# Tuning a minibinder against a Campylobacter phosphoesterase domain

The target is a calcineurin-like phosphoesterase domain-containing protein from Campylobacter. Its binding site consists mostly of loops, with some helical residues, and mixes acidic side chains, histidines and hydrophobic patches.

Target sequence: MSGLKLFHASDLHFGTGYFDYILALQDKFDIFCFSGDFLYKESAQEKEQTSLWLKSFKKPVFICSGNHDMPSSWLNSINGIYSDGAIKTINGVKFGCVPYLCDDLLEFAECDILLTHVPPVKTSTSISKKGKDHGDIELARLIKNNLLNAKIILCGHIHEPKSHTDVLNGVKIYNSASSGAKEPFYQVIEL

Starting minibinder, 65 residues: MSFEETNELYNAIRIAFRLLRERGGRIPESEIEEFKRQIYSALRRDDEREALRIVKEFIRKLERA

Backbone model:
């Protein structure tokens, strides 16, 4: 085991109470991962405050964009974090930050951990409690056909999935989307 | 499969942006920017049906280019 302890959350939708809560936990984790949808009203003020929050971590931060963050160039201008398109190895573990509007998932084929906004289709992480499947067909196809090296997918998007975790062809899927509760939903991944 | 509707949106988006990379030079830049404005707006509104319509139309444009 690499000994890395990951914090994963998603879909914080400018919950400033969530921002404070998560920063208070930072000493307990080695790496912070966020799978998009940082914004609520998508204003310049929300972008600025979110950027300041992301820069305030003393640990490595990996993010990807979600649909509420579009256009996502503001995330890529945040210095000191790994965002859309980044591929980075920490302690032998290769992380890939998949843009919400990624045209070629195979650019991330060698990564061990992928941050995506949308879970793979036909998993309990992509199916809402109402039974609609909002998942990503191509991501699922690549996983099923062993075309990605990834062992872990960190995602969000569906706020009330059938389950926050699933396994697809041996790949662990974590949907850590918050649902508007007082405290953020998050998951801990120990490598 | 035979029991659930297929979610086409994200696959269609990937096709469109791949075709844009391969064929985007064959169409006016203003049309590319309009497509981007339309798709970003639909995605921000969570309007998946409109997003899919926009993407499919742009795919047809790129295929004819």
């Amino acid at each position: 085991m690499s000994g890395l302890k990951l914090f994963h959350a998603s879909d914080l939708h400018f919950g400033t109470g969530y921002f404070d809560y998560i920063l208070a936990l930072q000493d307990k984790f080695d790496i912070f991962c966020f799978s998009g949808d940082f914004l609520y009203k998508e204003s310049a003020q929300e972008k600025e405050q979110t950027s300041l929050w992301l820069k305030s971590f003393k640990k490595p931060v990996f993010i990807c964009s979600g649909n509420h963050d579009m256009p996502s160039s503001w995330l890529n201008s945040i210095n000191g974090i790994y965002s859309d398109g980044a591929i980075k190895t920490i302690n032998g573990v290769k992380f890939g930050c998949v843009p919400y509007l990624c045209d070629d998932l195979l650019e991330f084929a060698e990564c061990d951990i992928l941050l995506t906004h949308v879970p793979p289709v036909k998993t309990s992480t992509s199916i809402s409690k109402k039974g609609k499947d909002h998942g990503d067909i191509e991501l699922a196809r690549l996983i099923k056909n062993n075309l990605l090296n990834a062992k872990i997918i960190l995602c969000g998007h569906i706020h009330e999935p059938k389950s926050h975790t699933d396994v697809l062809n041996g790949v662990k899927i974590y949907n850590s989307a918050s649902s508007g509760a007082k405290e953020p939903f998050y998951q801990v991944i120990e490598l | 499969m035979s029991f659930e509707e297929t979610n086409e949106l994200y696959n269609a988006i990937r096709i469109a942006f791949r075709l844009l990379r391969e064929r985007g030079g064959r169409i006016p830049e203003s049309e590319i920017e309009e497509f981007k404005r339309q798709i970003y707006s639909a995605l921000r509104r969570d309007d998946e049906r409109e997003a899919l319509r926009i993407v499919k139309e742009f795919i047809r444009k790129l295929e004819r280019a």

Nothing here is measured in the lab: structures and binding outcomes alike are computational predictions.

At the start, binder helix 1 lies across target residues 100–105 and 134–138, while helix 2 meets target E42, N67, M70 and P71. Each round mutates the parent sequence, meaning the best design so far, and is compared with it.

## Round 1: N11S

Problem: How is binding affected by N11S?

Solution: Positively, the prediction says. On helix 1, binder N11 grazes target E138, whereas the smaller serine brushes target I137. Binder I13 also loses contact with target L101, so the contacts do not explain the gain. N11S joins the parent sequence.

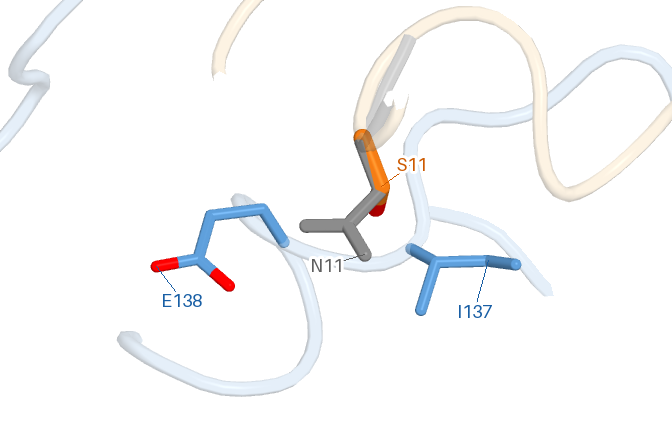
Binder mutation N11S near target I137 and E138, with the old side chain gray, the new one orange and target residues blue. Throughout, dashed lines are the polar contacts of just the one model drawn; some don't hold up in repeat predictions, and the text doesn't count them.

## Round 2: S11M+R44T

Problem: How does S11M+R44T compare with the parent sequence in affinity?

Solution: It is predicted to fall far short, and cannot be placed reliably on the target. Binder S11 only skims target I137, but R44, on helix 2, rests against target E42 and hydrogen bonds with H68 and the M70 backbone. Threonine may lack the reach, or methionine may crowd position 11.

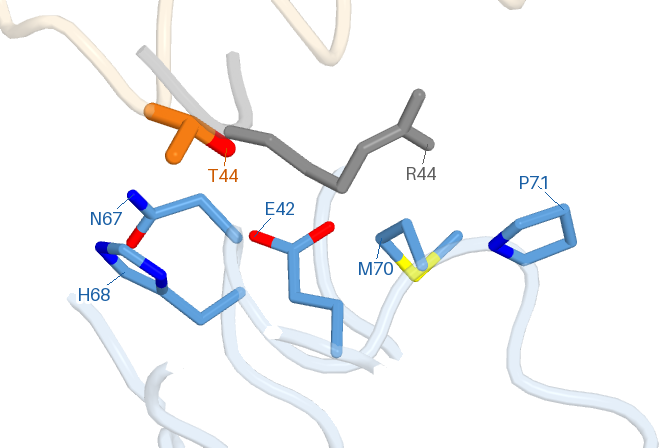
Binder mutation R44T with target E42, H68 and M70.

## Round 3: Y10W+R44V

Problem: Does Y10W+R44V improve binding?

Solution: No, it is a large predicted regression, with no dependable bound structure. Binder Y10, on helix 1, sits against target Y100, V118 and D136, where tryptophan may be too bulky. Valine at binder position 44 cannot make side-chain hydrogen bonds. Either change could be responsible.

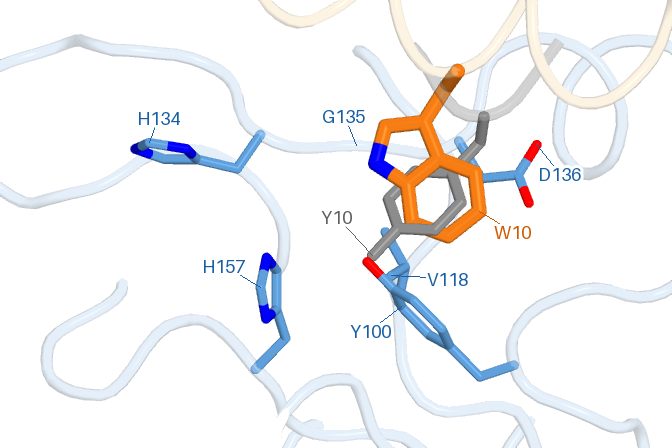
Binder mutation Y10W with target Y100, V118 and D136.

## Round 4: R14V+L43Q

Problem: How would R14V+L43Q change the interaction?

Solution: It would be expected to weaken it greatly, and the binder's placement becomes uncertain. Binder R14, on helix 1, forms a salt bridge with target D136 and a hydrogen bond to the C102 backbone. Binder L43, on helix 2, nestles against target N67 and Y100. The pair removes a complementary charge and makes a hydrophobic contact polar, both plausible costs.

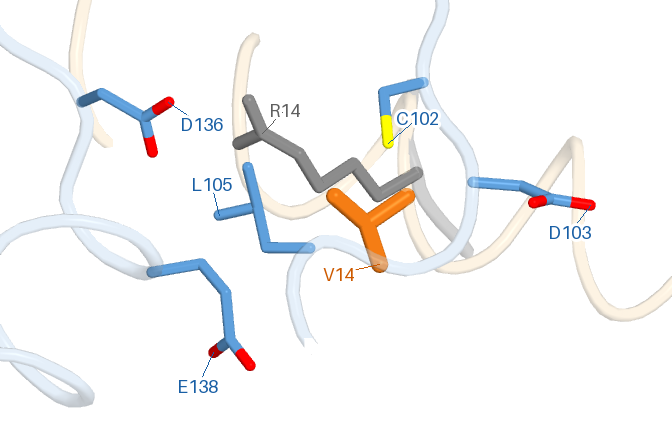
Binder mutation R14V, laid onto the parent's pose, with target C102, L105 and D136.

## Round 5: R18K+R64A

Problem: How is binding affected by R18K+R64A?

Solution: Negatively, in the prediction, and no trustworthy complex emerges. Binder R18, on helix 1, hydrogen bonds to the backbone of target D103, which the shorter lysine may struggle to reach. Binder R64, on helix 3, has no lasting target contact, though replacing it could matter indirectly.

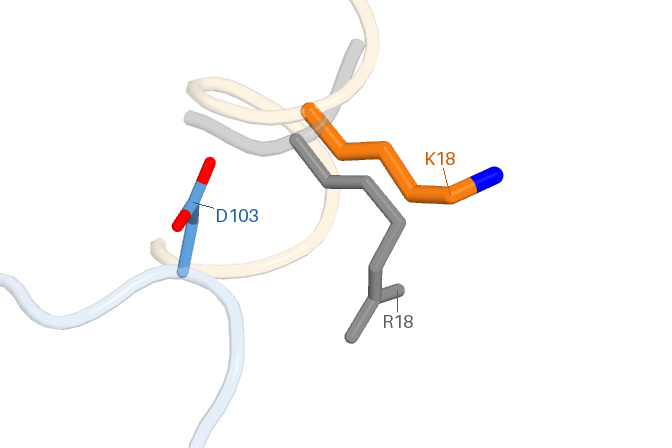
Binder mutation R18K with target D103.

## Round 6: N7D+R21K

Problem: How does the affinity of N7D+R21K compare with the parent's?

Solution: Its predicted affinity falls far short, and its binding mode is unclear. On helix 1, binder N7 touches target I137, and binder R21 pairs with target D103. Lysine preserves the positive charge, while aspartate brings a negative one toward an acidic surface. Repulsion is plausible, but this pair does not isolate it.

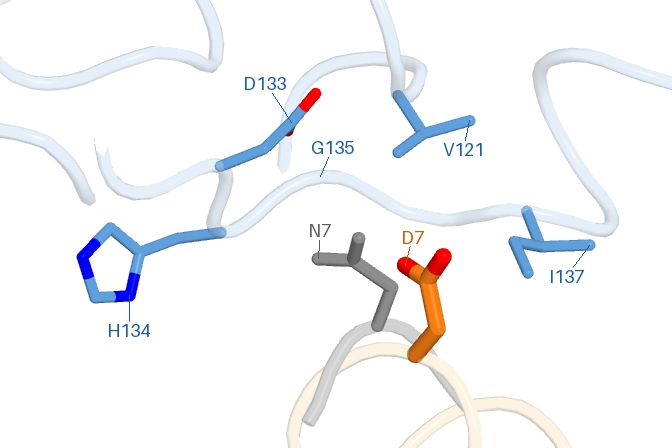
Binder mutation N7D with target D133, G135 and I137.

## Round 7: S11V+E48Y

Problem: Is S11V+E48Y an improvement in binding?

Solution: No, the prediction is a steep regression without a reliable docked arrangement. Binder E48, on helix 3, hydrogen bonds to target H134, and a bulky, neutral tyrosine may not preserve that bond. Valine at binder position 11 puts a branched side chain near target I137, where it may fit less well than serine.

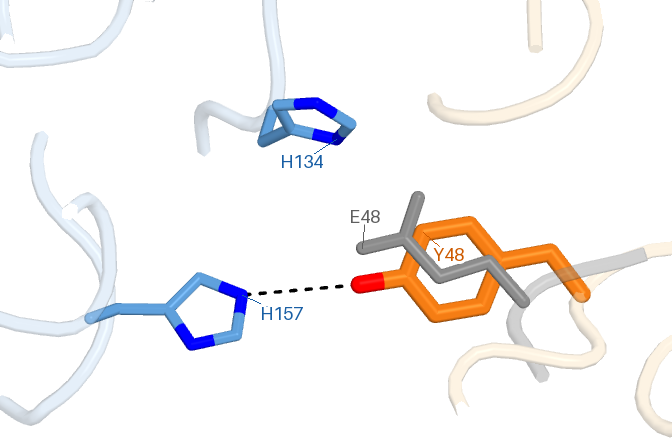
Binder mutation E48Y with target H134 and H157.

## Round 8: N7K+Y10Q

Problem: How would N7K+Y10Q change the interaction?

Solution: It is predicted to strengthen it. Binder K7 touches target I137, as the asparagine does. Binder Q10 gives up tyrosine's packing with target Y100, V118 and D136, instead leaning on I137 and hydrogen bonding to the G135 and I137 backbone. A flexible amide may suit that exposed backbone.

Elsewhere, binder F3 gains contact with target I137, and binder I13 and L43 with target L101, while binder R14 and R44 lose some contacts. Neither mutation can take sole credit, and both enter the parent sequence.

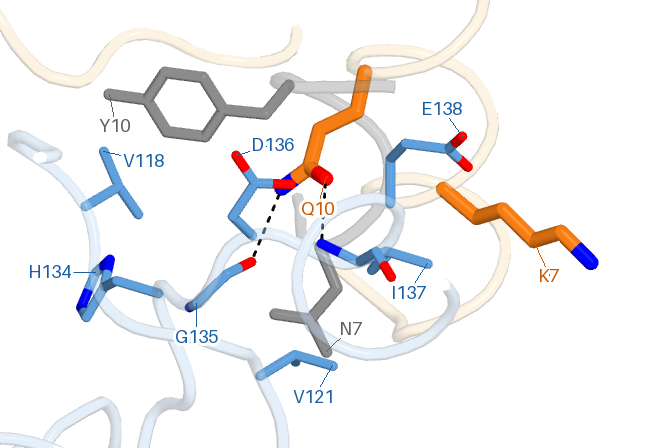
Binder mutations N7K+Y10Q with target V118, G135, D136 and I137.

## Round 9: K7N+R21K

Problem: How is binding affected by K7N+R21K?

Solution: Positively, as modelled. The binder shifts, and its restored N7 meets target V121 and hydrogen bonds to the D133 and G135 backbone. Binder K21 keeps the salt bridge to target D103 and also lies against it. Binder Q10 settles against target Y100 and D136, losing its G135 bond, while binder F3 leaves target K122 and I137.

Both mutations carry forward. Lysine is evidently acceptable at position 21 here, which casts suspicion on N7D in round 6, although the parent differs.

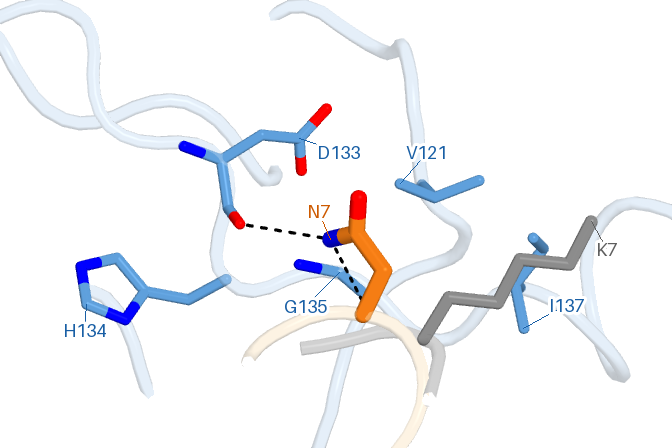
Binder mutation K7N, with the old binder laid onto the new pose, near target V121, D133 and G135.

## Round 10: T6Y+Y40V

Problem: How does T6Y+Y40V compare with the parent sequence in affinity?

Solution: It falls far short in the prediction. On helix 1, binder T6 touches target K132; tyrosine instead reaches target I137 and the G135 backbone. On helix 2, Y40V keeps contact with target M70 but trades P71 for N67. The binder moves, separating its N7 from target V121 and its Q10 from target Y100 and D136. That lost packing may outweigh the new contacts.

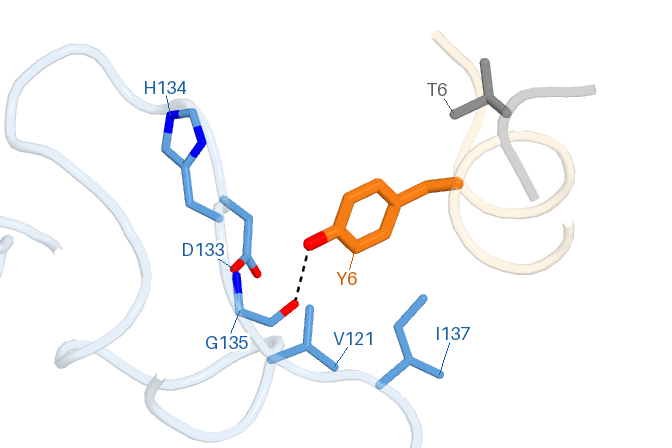
Binder mutation T6Y, with the old binder laid onto the new pose, near target G135 and I137.

## Round 11: Y40M+L43T

Problem: Does Y40M+L43T improve binding?

Solution: No, computed binding regresses sharply. Binder Y40 covers target M70 and P71, whereas methionine only grazes P71. Binder L43 contacts target N67 and Y100, whereas threonine holds no steady contact. The pose changes too, and binder R14 loses a salt bridge to target E138. Helix 2 probably needs more nonpolar surface than this pair offers.

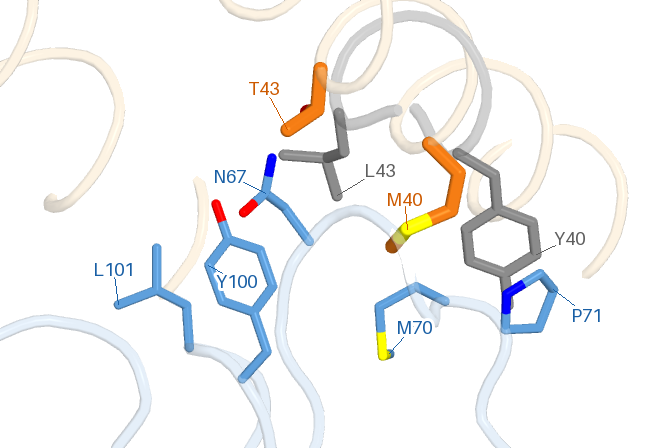
Binder mutations Y40M+L43T with target N67, M70, P71 and Y100.

## Round 12: T6I

Problem: How would T6I change the interaction?

Solution: It would weaken it greatly, according to the prediction. Threonine's contact with target K132 gives way to glancing contacts with D133, G135 and I137. The binder shifts, and its N7 and Q10 lose the same packing as in round 10, though its F3 gains some. Here one mutation suffices, suggesting that a larger, more hydrophobic residue at position 6 unseats helix 1.

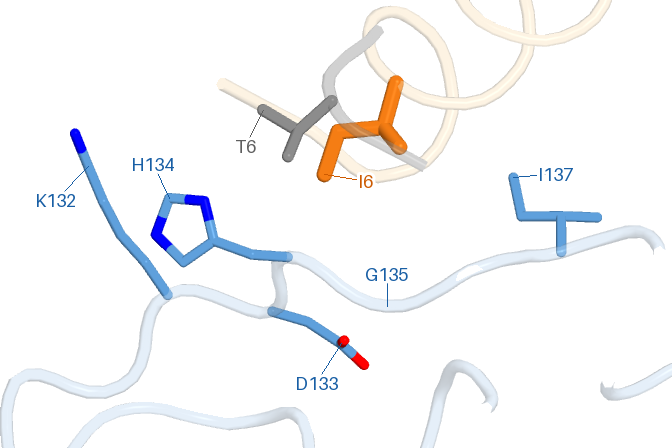
Binder mutation T6I with target K132, D133, G135 and I137.

## Round 13: K21Y

Problem: How is binding affected by K21Y?

Solution: Very negatively, in the prediction. Binder K21 forms a salt bridge with target D103, while tyrosine finds no stable partner. With no other mutation involved, losing that charge pair is the likely cause.

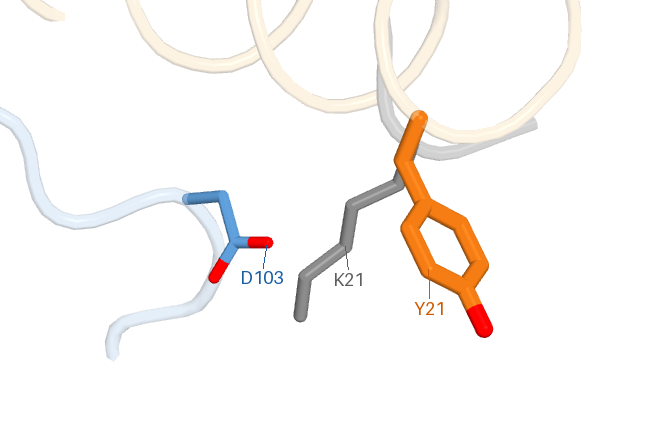
Binder mutation K21Y with target D103.

## Round 14: N7K+R44E

Problem: How does the affinity of N7K+R44E compare with the parent's?

Solution: It is predicted to fall far below it, with no convincing bound arrangement. N7K removes the amide that bonds to the backbone of target D133 and G135. R44E puts a negative charge beside target E42. Since binder K7 is tolerated in round 8, charge reversal is the likelier culprit, though both may contribute.

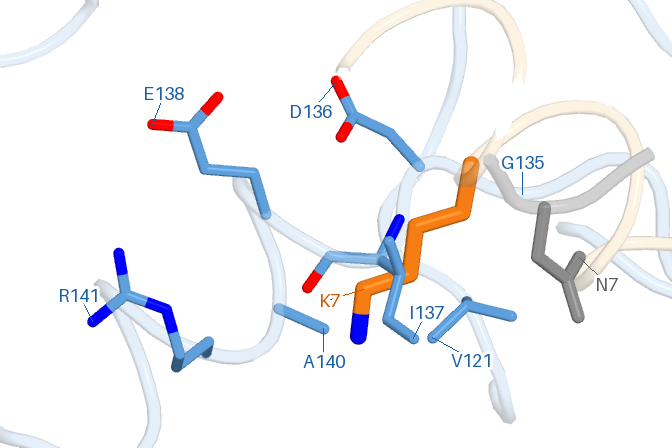
Binder mutation N7K, laid onto the parent's pose, with target V121, G135 and I137.

## Round 15: Q10R+K21R

Problem: Is Q10R+K21R an improvement in binding?

Solution: No, it is a large predicted step back. Binder R10 still touches target Y100 and V118, but lacks glutamine's hydrogen bond to Y100 and contact with D136. Binder N7 also loses target V121, and binder R14 its bridge to target E138. Binder R21 keeps the bridge to target D103, so position 10 is the more probable cause.

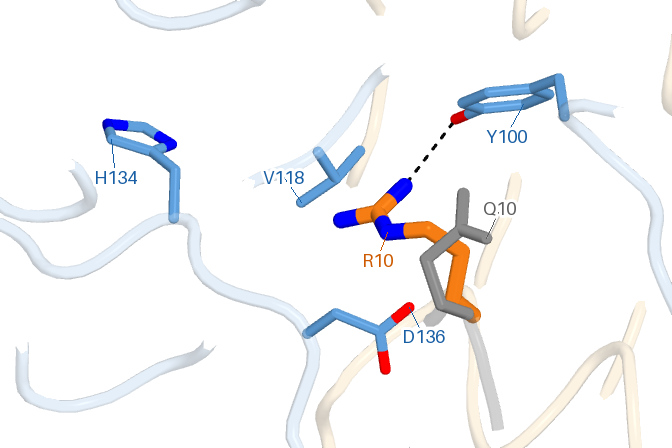
Binder mutation Q10R with target Y100, V118 and D136.

## Round 16: R14L+L43V

Problem: How would R14L+L43V change the interaction?

Solution: It is expected to weaken it severely, leaving the binder's position unresolved. Leucine cannot reproduce the salt bridges from binder R14 to target D136 and E138. Valine at binder position 43 may be too short to reach target N67 and Y100. As in round 4, the two effects cannot be separated.

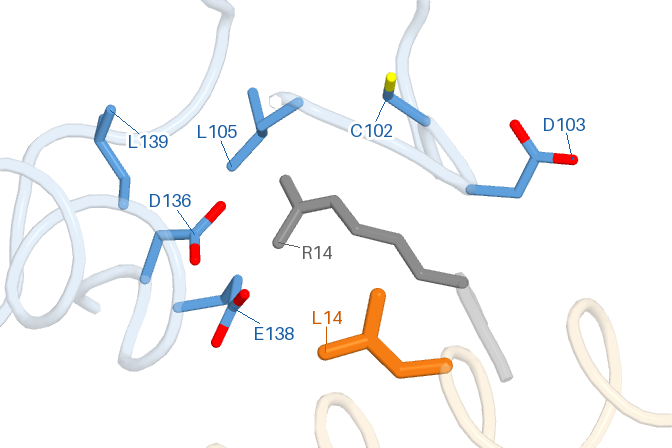
Binder mutation R14L with target D103, L105, D136 and E138.

## What this target wants from a binder

The best design comes from round 9. It differs from the start by Y10Q+N11S+R21K and is predicted to bind far better, with a confidently modelled interface.

Final sequence: MSFEETNELQSAIRIAFRLLKERGGRIPESEIEEFKRQIYSALRRDDEREALRIVKEFIRKLERA

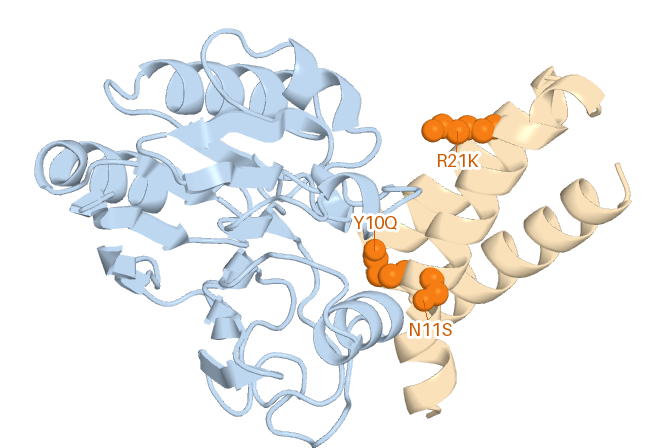
The final complex, with the target pale blue, the binder pale orange and side chains that differ from the start as orange spheres.

The predictions favor positive charges along helix 1, facing the target's acidic residues. Binder R14 pairs with target D136 and E138, while binder R18 and K21 engage the backbone and side chain of target D103, respectively. The evidence is clearest at position 21, which is tested alone.

Earlier in that helix, they favor small to medium polar residues: binder T6, N7, Q10 and S11, with the two amides bonding to the target's loop backbone and Y100. Nonpolar packing comes from binder I13 and F17 at target L101, binder Y40 at target M70 and P71, and binder L43 at target Y100. Binder R44, D46 and E48 add hydrogen bonds around the target's histidines.

The predictions argue against bulky hydrophobic residues at binder position 6 and tyrosine at 21. Less certainly, because these changes come in pairs, they disfavor acidic residues at 7 or 44, tryptophan or arginine at 10, loss of the charge at 14, and smaller or more polar replacements for the packing residues at 40 and 43.